# Designing a nanobody against a tail fiber protein

Target, a tail fiber protein: MGRSISSPTESRATVAVNSAHQAASGEILLLDTSAGSEFTVTLPLNPRPGDRLNFIDAAGTAGTTKVIVARNGQKIANIEDDLDIDIKNTSLELYYTGTSYGWSILSN

Starting nanobody, numbered sequentially along its chain: QVQLVESGGGLVQPGRSLRLSCAASGYKRMFLIAAWYRQAPGKQRELVASISLIGSTEYADSVKGRFTISRDNGKNTVYLQMNSLKPEDTAVYYCNVSSPKYWGQGTQVTVSS

A model of the two together, with the target as the first chain:
């Protein structure tokens, strides 16, 4: 059994999404509503503090046809409401802070 | 169906302040961007201020330093604090949210002696 000579690079899955999707921690979601139907991305059921998800309106169609982010039992921005991604070319990151405040929305 | 209800308008003297509120009813999801627009008689509707869900703001040059937009995400409510009001600020003020691009009916602000 050979050993790798390079350090593991932390990688995050980049996932193209054009229909209902169950997100996994760490995914970078490339959203595409260009087919004209809204869809829901459901957040992880049991997130842990420090988990991240990134949402990118890759098709540029979210301003016309939105994506719904279902909180799946956690808060988003300390609020018990789902989030609409409904602005063209949105790029945002969710960072899980724990059950008290839930997912925080980061500008970077 | 979502309705936006503006309030807080009125008649005030120059140099005074008003605080406008815009509450979204019937919508249980958070808006990424909310904005205030205004329309004076005989003019086109213009952007006054906008605020993102994370608090990033933009202002029209004519109101910078005098107006402050803010939001309370827990109440799905957006505010416009208008200080140092001038007669030129006289207009109907409209609230707008990004999705599904809803507009309110407007609230009149009149600044005159």

All structures and effects on binding described here are computed predictions, not measurements.

## 1. K28G

The first parent is the starting nanobody, whose CDR1 residue K28 forms a salt bridge with target D81. Briefly, what does K28G do to binding?

Prediction: It impairs it.

The mutant has no reliable pose, perhaps because this parent depends on that charge pair. The parent changes only when a mutant outdoes it.

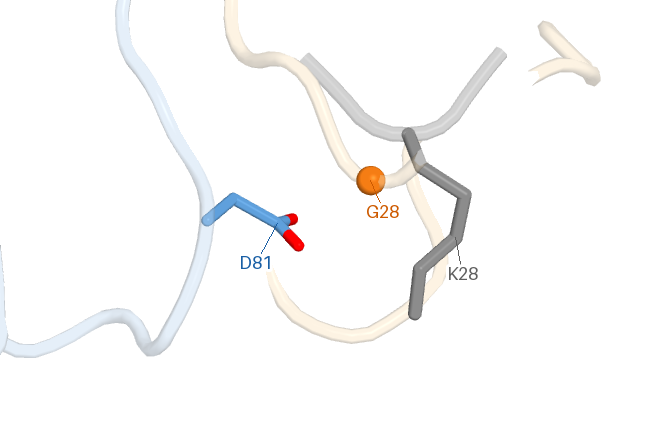
K28G near target D81, with the old side chain gray, the new residue orange and the target blue. These views use one predicted model apiece and draw its polar contacts as dashes; only those that persist from model to model count as bonds in the text.

## 2. M30G and I54L

CDR1's M30 rests against target I76, I79, D81 and L83, and its backbone bonds to those of D82 and D84. CDR2's I54 touches target I105 and S107. Does M30G with I54L strengthen or weaken binding?

Prediction: It weakens it greatly.

No dependable pose emerges. Glycine would remove hydrophobic packing and loosen the backbone, though I54L may contribute.

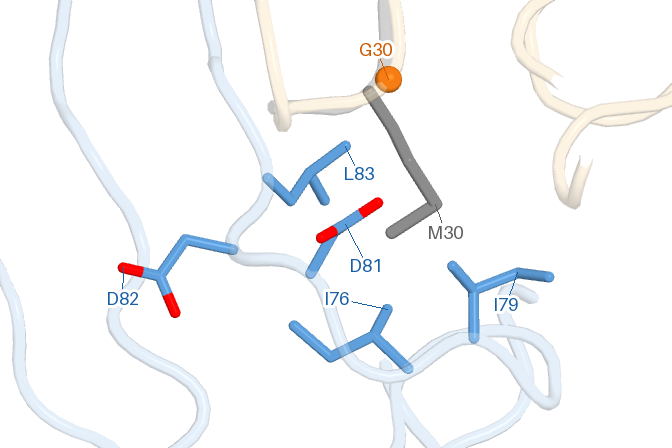
M30G overlaid on the parent's pose, with target I76, I79, D81, D82 and L83.

## 3. K101Q

CDR3's K101 has no lasting contact with the target. Does K101Q improve binding?

Prediction: No, it is a regression.

The pose becomes uncertain, which the contacts do not explain.

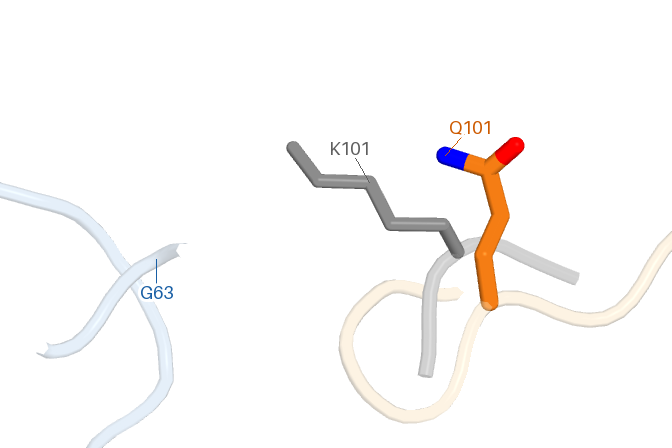
K101Q, shown with target G63.

## 4. L53E and I54K

In CDR2, L53 and I54 both lean on target I105, and I54 also reaches S107. How does binding shift, if at all, with L53E and I54K?

Prediction: It shifts sharply downward.

The mutant finds no clear placement. Charged side chains probably suit this hydrophobic spot poorly, but their effects cannot be separated.

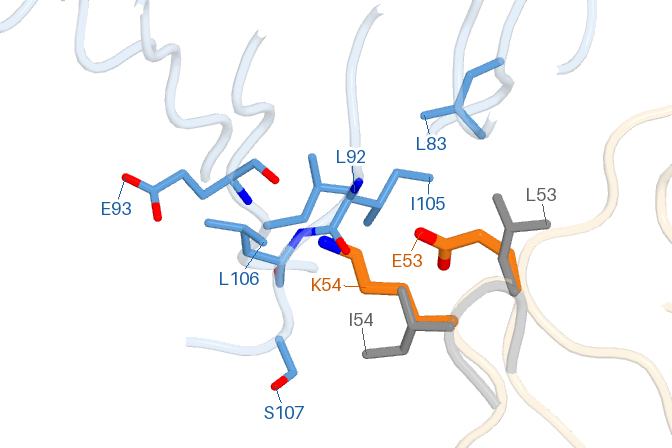
L53E and I54K overlaid on the parent's pose, with target residues including L92, I105 and S107.

## 5. R29L and L53K

CDR1's R29 lies against target I68, D82 and D84, forming a salt bridge with D84 despite the nearby positive K66. The binder's L53 touches target I105. What do R29L and L53K do to binding?

Prediction: They impair it severely.

The pose is unreliable. Losing the salt bridge, putting a charge against isoleucine, or both could be responsible.

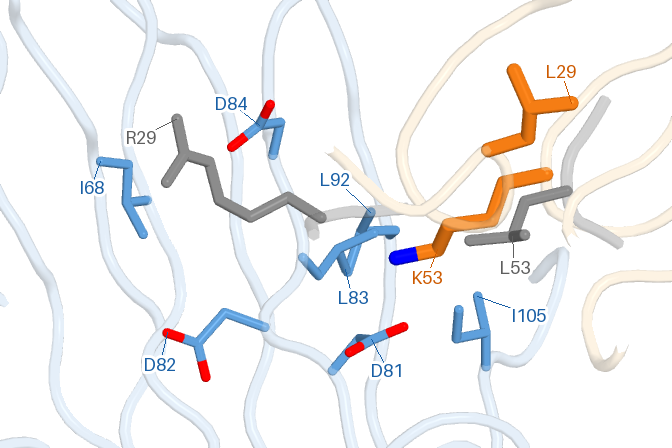
R29L and L53K overlaid on the parent's pose, with target residues including I68, D84 and I105.

## 6. I54Y and S99A

The binder's I54 contacts target I105 and S107, while CDR3's S99 only grazes target D86. Does I54Y with S99A strengthen or weaken binding?

Prediction: It strengthens it.

Y54 keeps both contacts. A99 settles against the target's G63–K66 loop and makes backbone hydrogen bonds with K66. Elsewhere, binder L32 gains a backbone bond to target D86, and binder N73 leaves target I79. The new loop contact is a plausible cause, though both substitutions arrive together. This mutant becomes the parent.

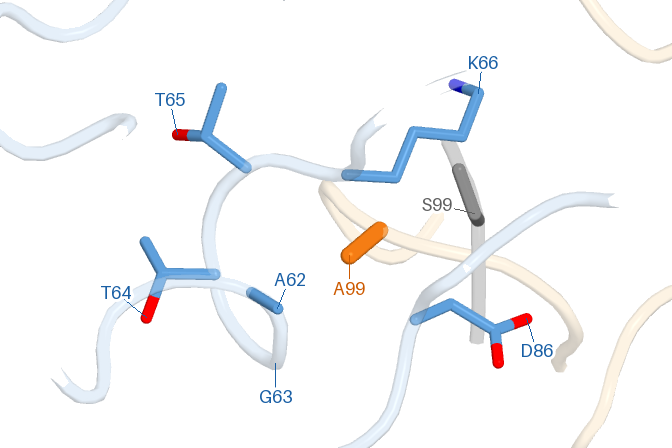
S99A with target A62–K66 and D86, the old binder overlaid on the new pose.

## 7. S98G

CDR3's S98 now hydrogen-bonds to target K66 and D84 and has a backbone bond to D86. Is S98G an improvement in binding?

Prediction: Yes, it is an improvement.

G98 only brushes target G63 and D86, but neighboring A99 now packs against D86. Removing the side chain may let CDR3 fit more closely, outweighing the lost bonds. This mutant is the new parent.

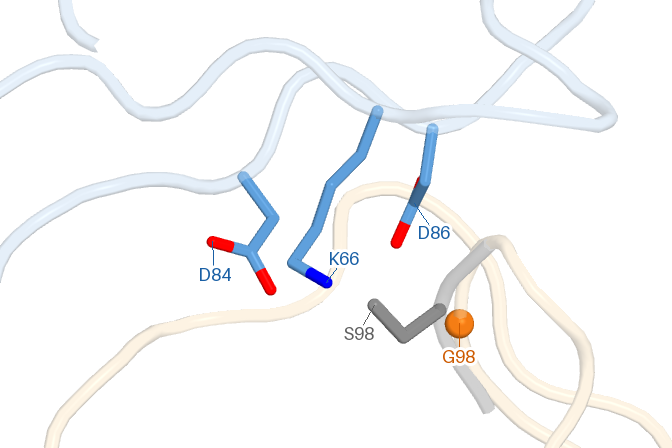
S98G with target K66, D84 and D86.

## 8. K28G and Y54I

In this parent, K28 only skims target D81 and D82, and Y54 rests on target S107. Which way, if any, does binding move with K28G and Y54I?

Prediction: It moves sharply upward.

G28 lightly touches target D81, and the restored I54 meets target I105, a natural hydrophobic partner. Unlike in mutant 1, K28 has no salt bridge to lose, which may explain the different result. Neither substitution can take sole credit, and both are carried forward.

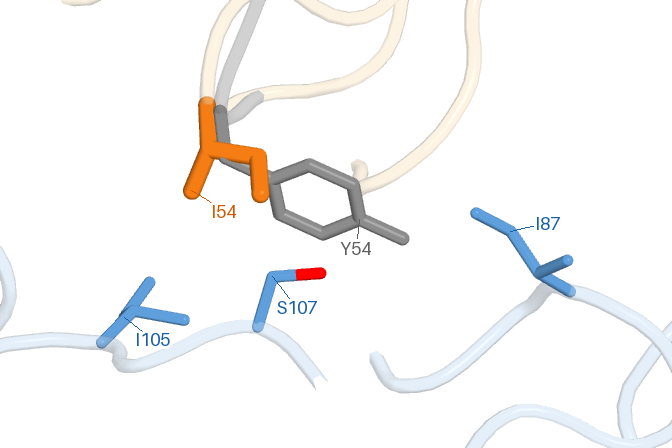
Y54I with target I87, I105 and S107.

## 9. A99S

The binder's A99 contacts target G63–K66 and D86, with backbone bonds to K66. Briefly, how does A99S affect binding?

Prediction: It impairs it.

S99 hydrogen-bonds to the target backbone at A62 and K66, but loses the packing on T65 and K66 and the backbone-to-backbone bond. Alanine's snug fit seems worth more than a hydroxyl.

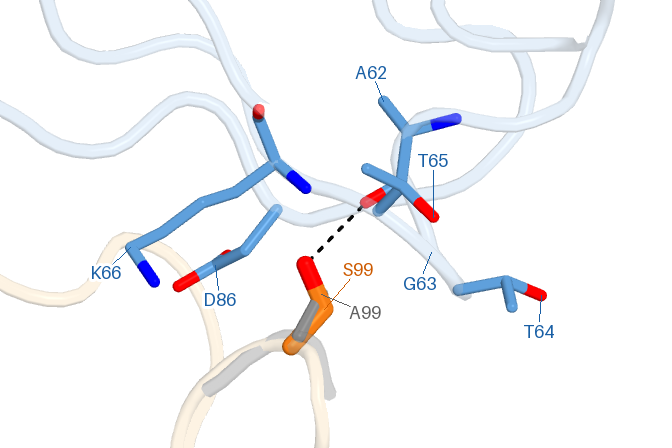
A99S with target A62–K66 and D86.

## 10. F31P

CDR1's F31 makes only glancing contact with target D84 and D86. Does F31P strengthen or weaken binding?

Prediction: It weakens it.

P31 touches the same residues lightly, and binder L32 even gains a backbone bond with target D84. The contacts leave the loss unexplained; proline may strain the loop.

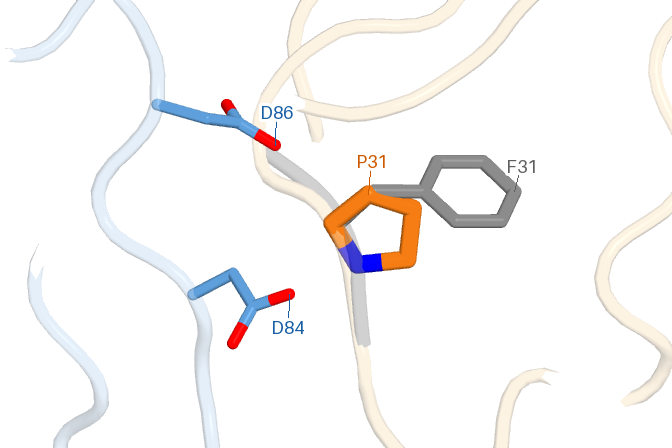
F31P with target D84 and D86.

## 11. I33S and P100G

CDR1's I33 packs against target I87 and has a backbone bond to D86. CDR3's P100 grazes target T64 and K66. Do I33S and P100G improve binding?

Prediction: No, they cause a large regression.

S33 keeps only the I87 contact, and G100 has no steady partner. Binder A99 loses target T64, T65 and its backbone-to-backbone bond with K66. A more flexible CDR3, the smaller residue at 33, or both may loosen the fit.

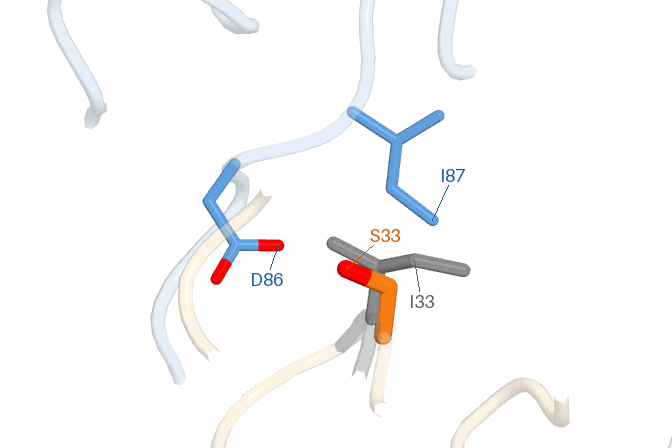
I33S with target D86 and I87.

## 12. G98N

The binder's G98 sits in light contact with target D86. How does binding respond to G98N?

Prediction: It falls steeply.

No trustworthy pose remains. Since glycine also outdoes serine here, the position probably has little room or needs a backbone shape that favors glycine.

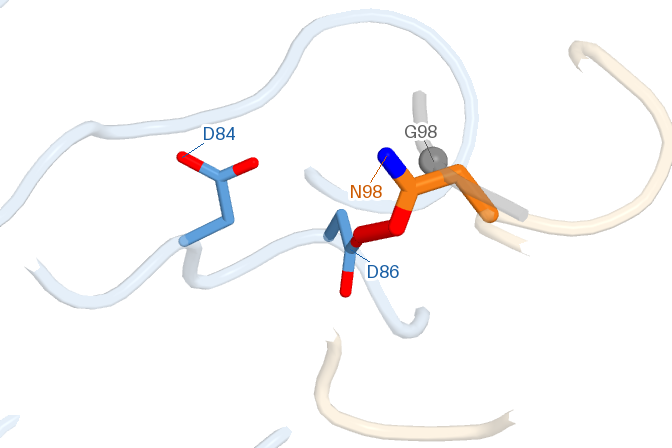
G98N with target D84 and D86.

## 13. R29K and G98T

The binder's R29 packs on target I68 and D82 and pairs with D84, while G98 skims target D86. What do R29K and G98T do to binding?

Prediction: They impair it greatly.

The placement is uncertain. Lysine keeps the charge but lacks arginine's broad hydrogen-bonding tip. Threonine at 98 might explain the loss alone, so lysine's effect stays open.

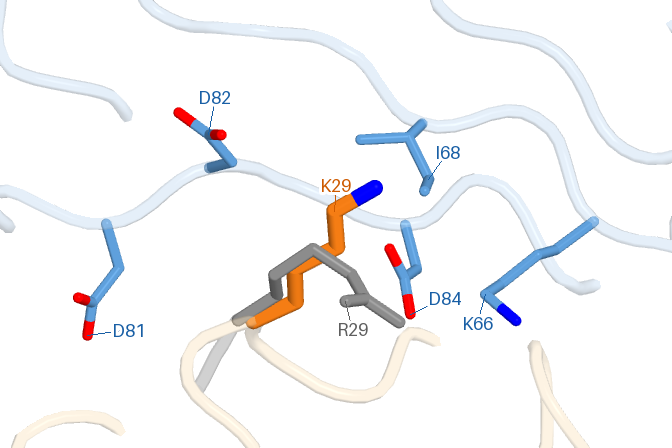
R29K overlaid on the parent's pose, with target K66, I68, D81, D82 and D84.

## 14. G28T and A99D

The binder's G28 brushes target D81, and A99 nestles between the target's G63–K66 loop and D86. Does G28T with A99D strengthen or weaken binding?

Prediction: It weakens it substantially.

The mutant has no settled pose. Aspartate may crowd the site and repel target D86, although G28T could share the blame.

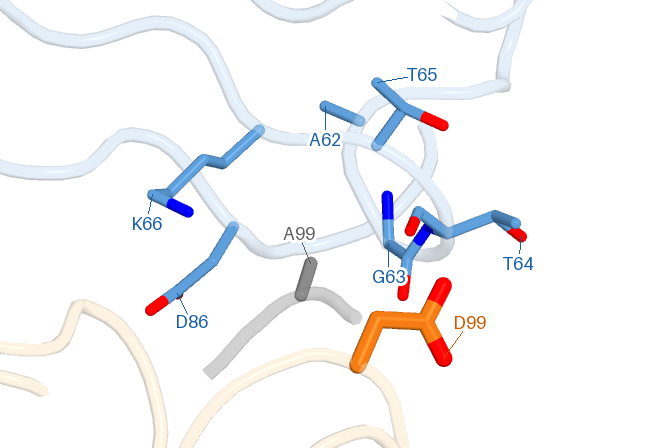
A99D overlaid on the parent's pose, with target A62–K66 and D86.

## 15. G28N and P100K

The binder's G28 lightly touches target D81, as P100 does target T64 and K66. Is G28N with P100K an improvement in binding?

Prediction: No, it is a major regression.

N28 grazes target D81 and D82, and K100 has no stable contact. Binder L32 and I33 lose their backbone bonds to target D86, and binder K101 approaches the like-charged target K66. Losing proline may unsettle the interface, but neither substitution is isolated.

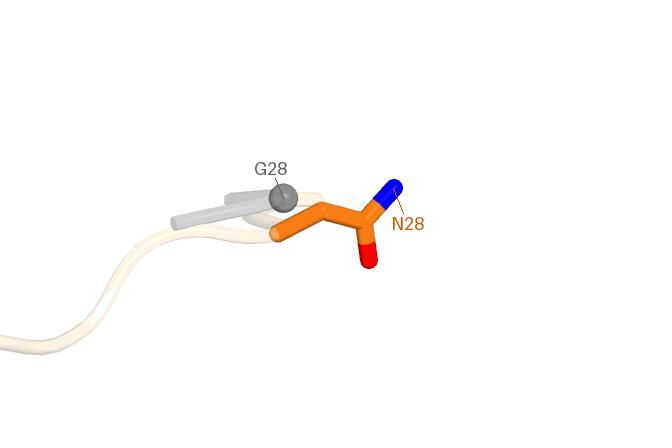
G28N, with no target residue close enough to draw.

## 16. P100V

The binder's P100 lies at the edge of target T64 and K66. How does binding shift, if at all, with P100V?

Prediction: It shifts far downward.

V100 makes no steady contact. Binder K101 gains a salt bridge with target E38 but nears K66. Binder A99 loses target T64 and T65, and binder I33 loses its backbone bond to D86. Proline probably holds CDR3 in shape, consistent with the glycine and lysine mutants.

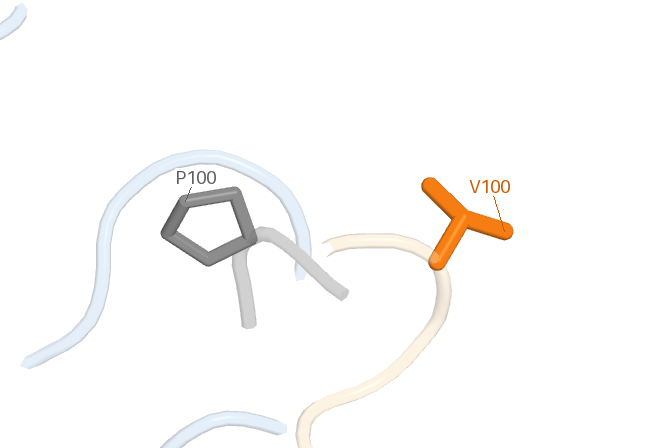
P100V, the old binder overlaid on the new pose, with no target residue close enough to draw.

## What the predictions favor

The best design is mutant 8, which differs from the start by K28G, S98G and S99A. It has a confidently modelled interface and is predicted to bind far better.

Final nanobody: QVQLVESGGGLVQPGRSLRLSCAASGYGRMFLIAAWYRQAPGKQRELVASISLIGSTEYADSVKGRFTISRDNGKNTVYLQMNSLKPEDTAVYYCNVGAPKYWGQGTQVTVSS

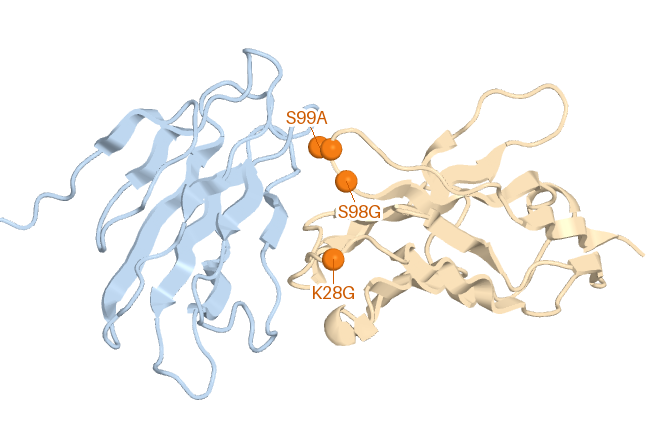
The final complex, with the target pale blue, the binder pale orange and the changed side chains as orange spheres.

In CDR1, the predictions favor Y27 and R29 as polar partners for target D84. Hydrophobic M30 covers target I76, I79 and L83, while L32 and I33 cover target I87. Backbone bonds from this loop to target D82, D84 and D86 complete the grip. In CDR2, hydrophobic L53 and I54 suit target I105.

In CDR3, the predictions favor glycine at 98, small nonpolar alanine at 99 against the target's G63–K66 loop, and rigid proline at 100. Glycine at 28 is favored only in the later design, together with I54.

The modelled results argue against side chains at binder position 98, polar groups at 99, proline at 31, and replacing P100 or the starting design's K101. Paired substitutions also suggest avoiding charges at 53 and 54, shrinking M30 or I33, and replacing R29.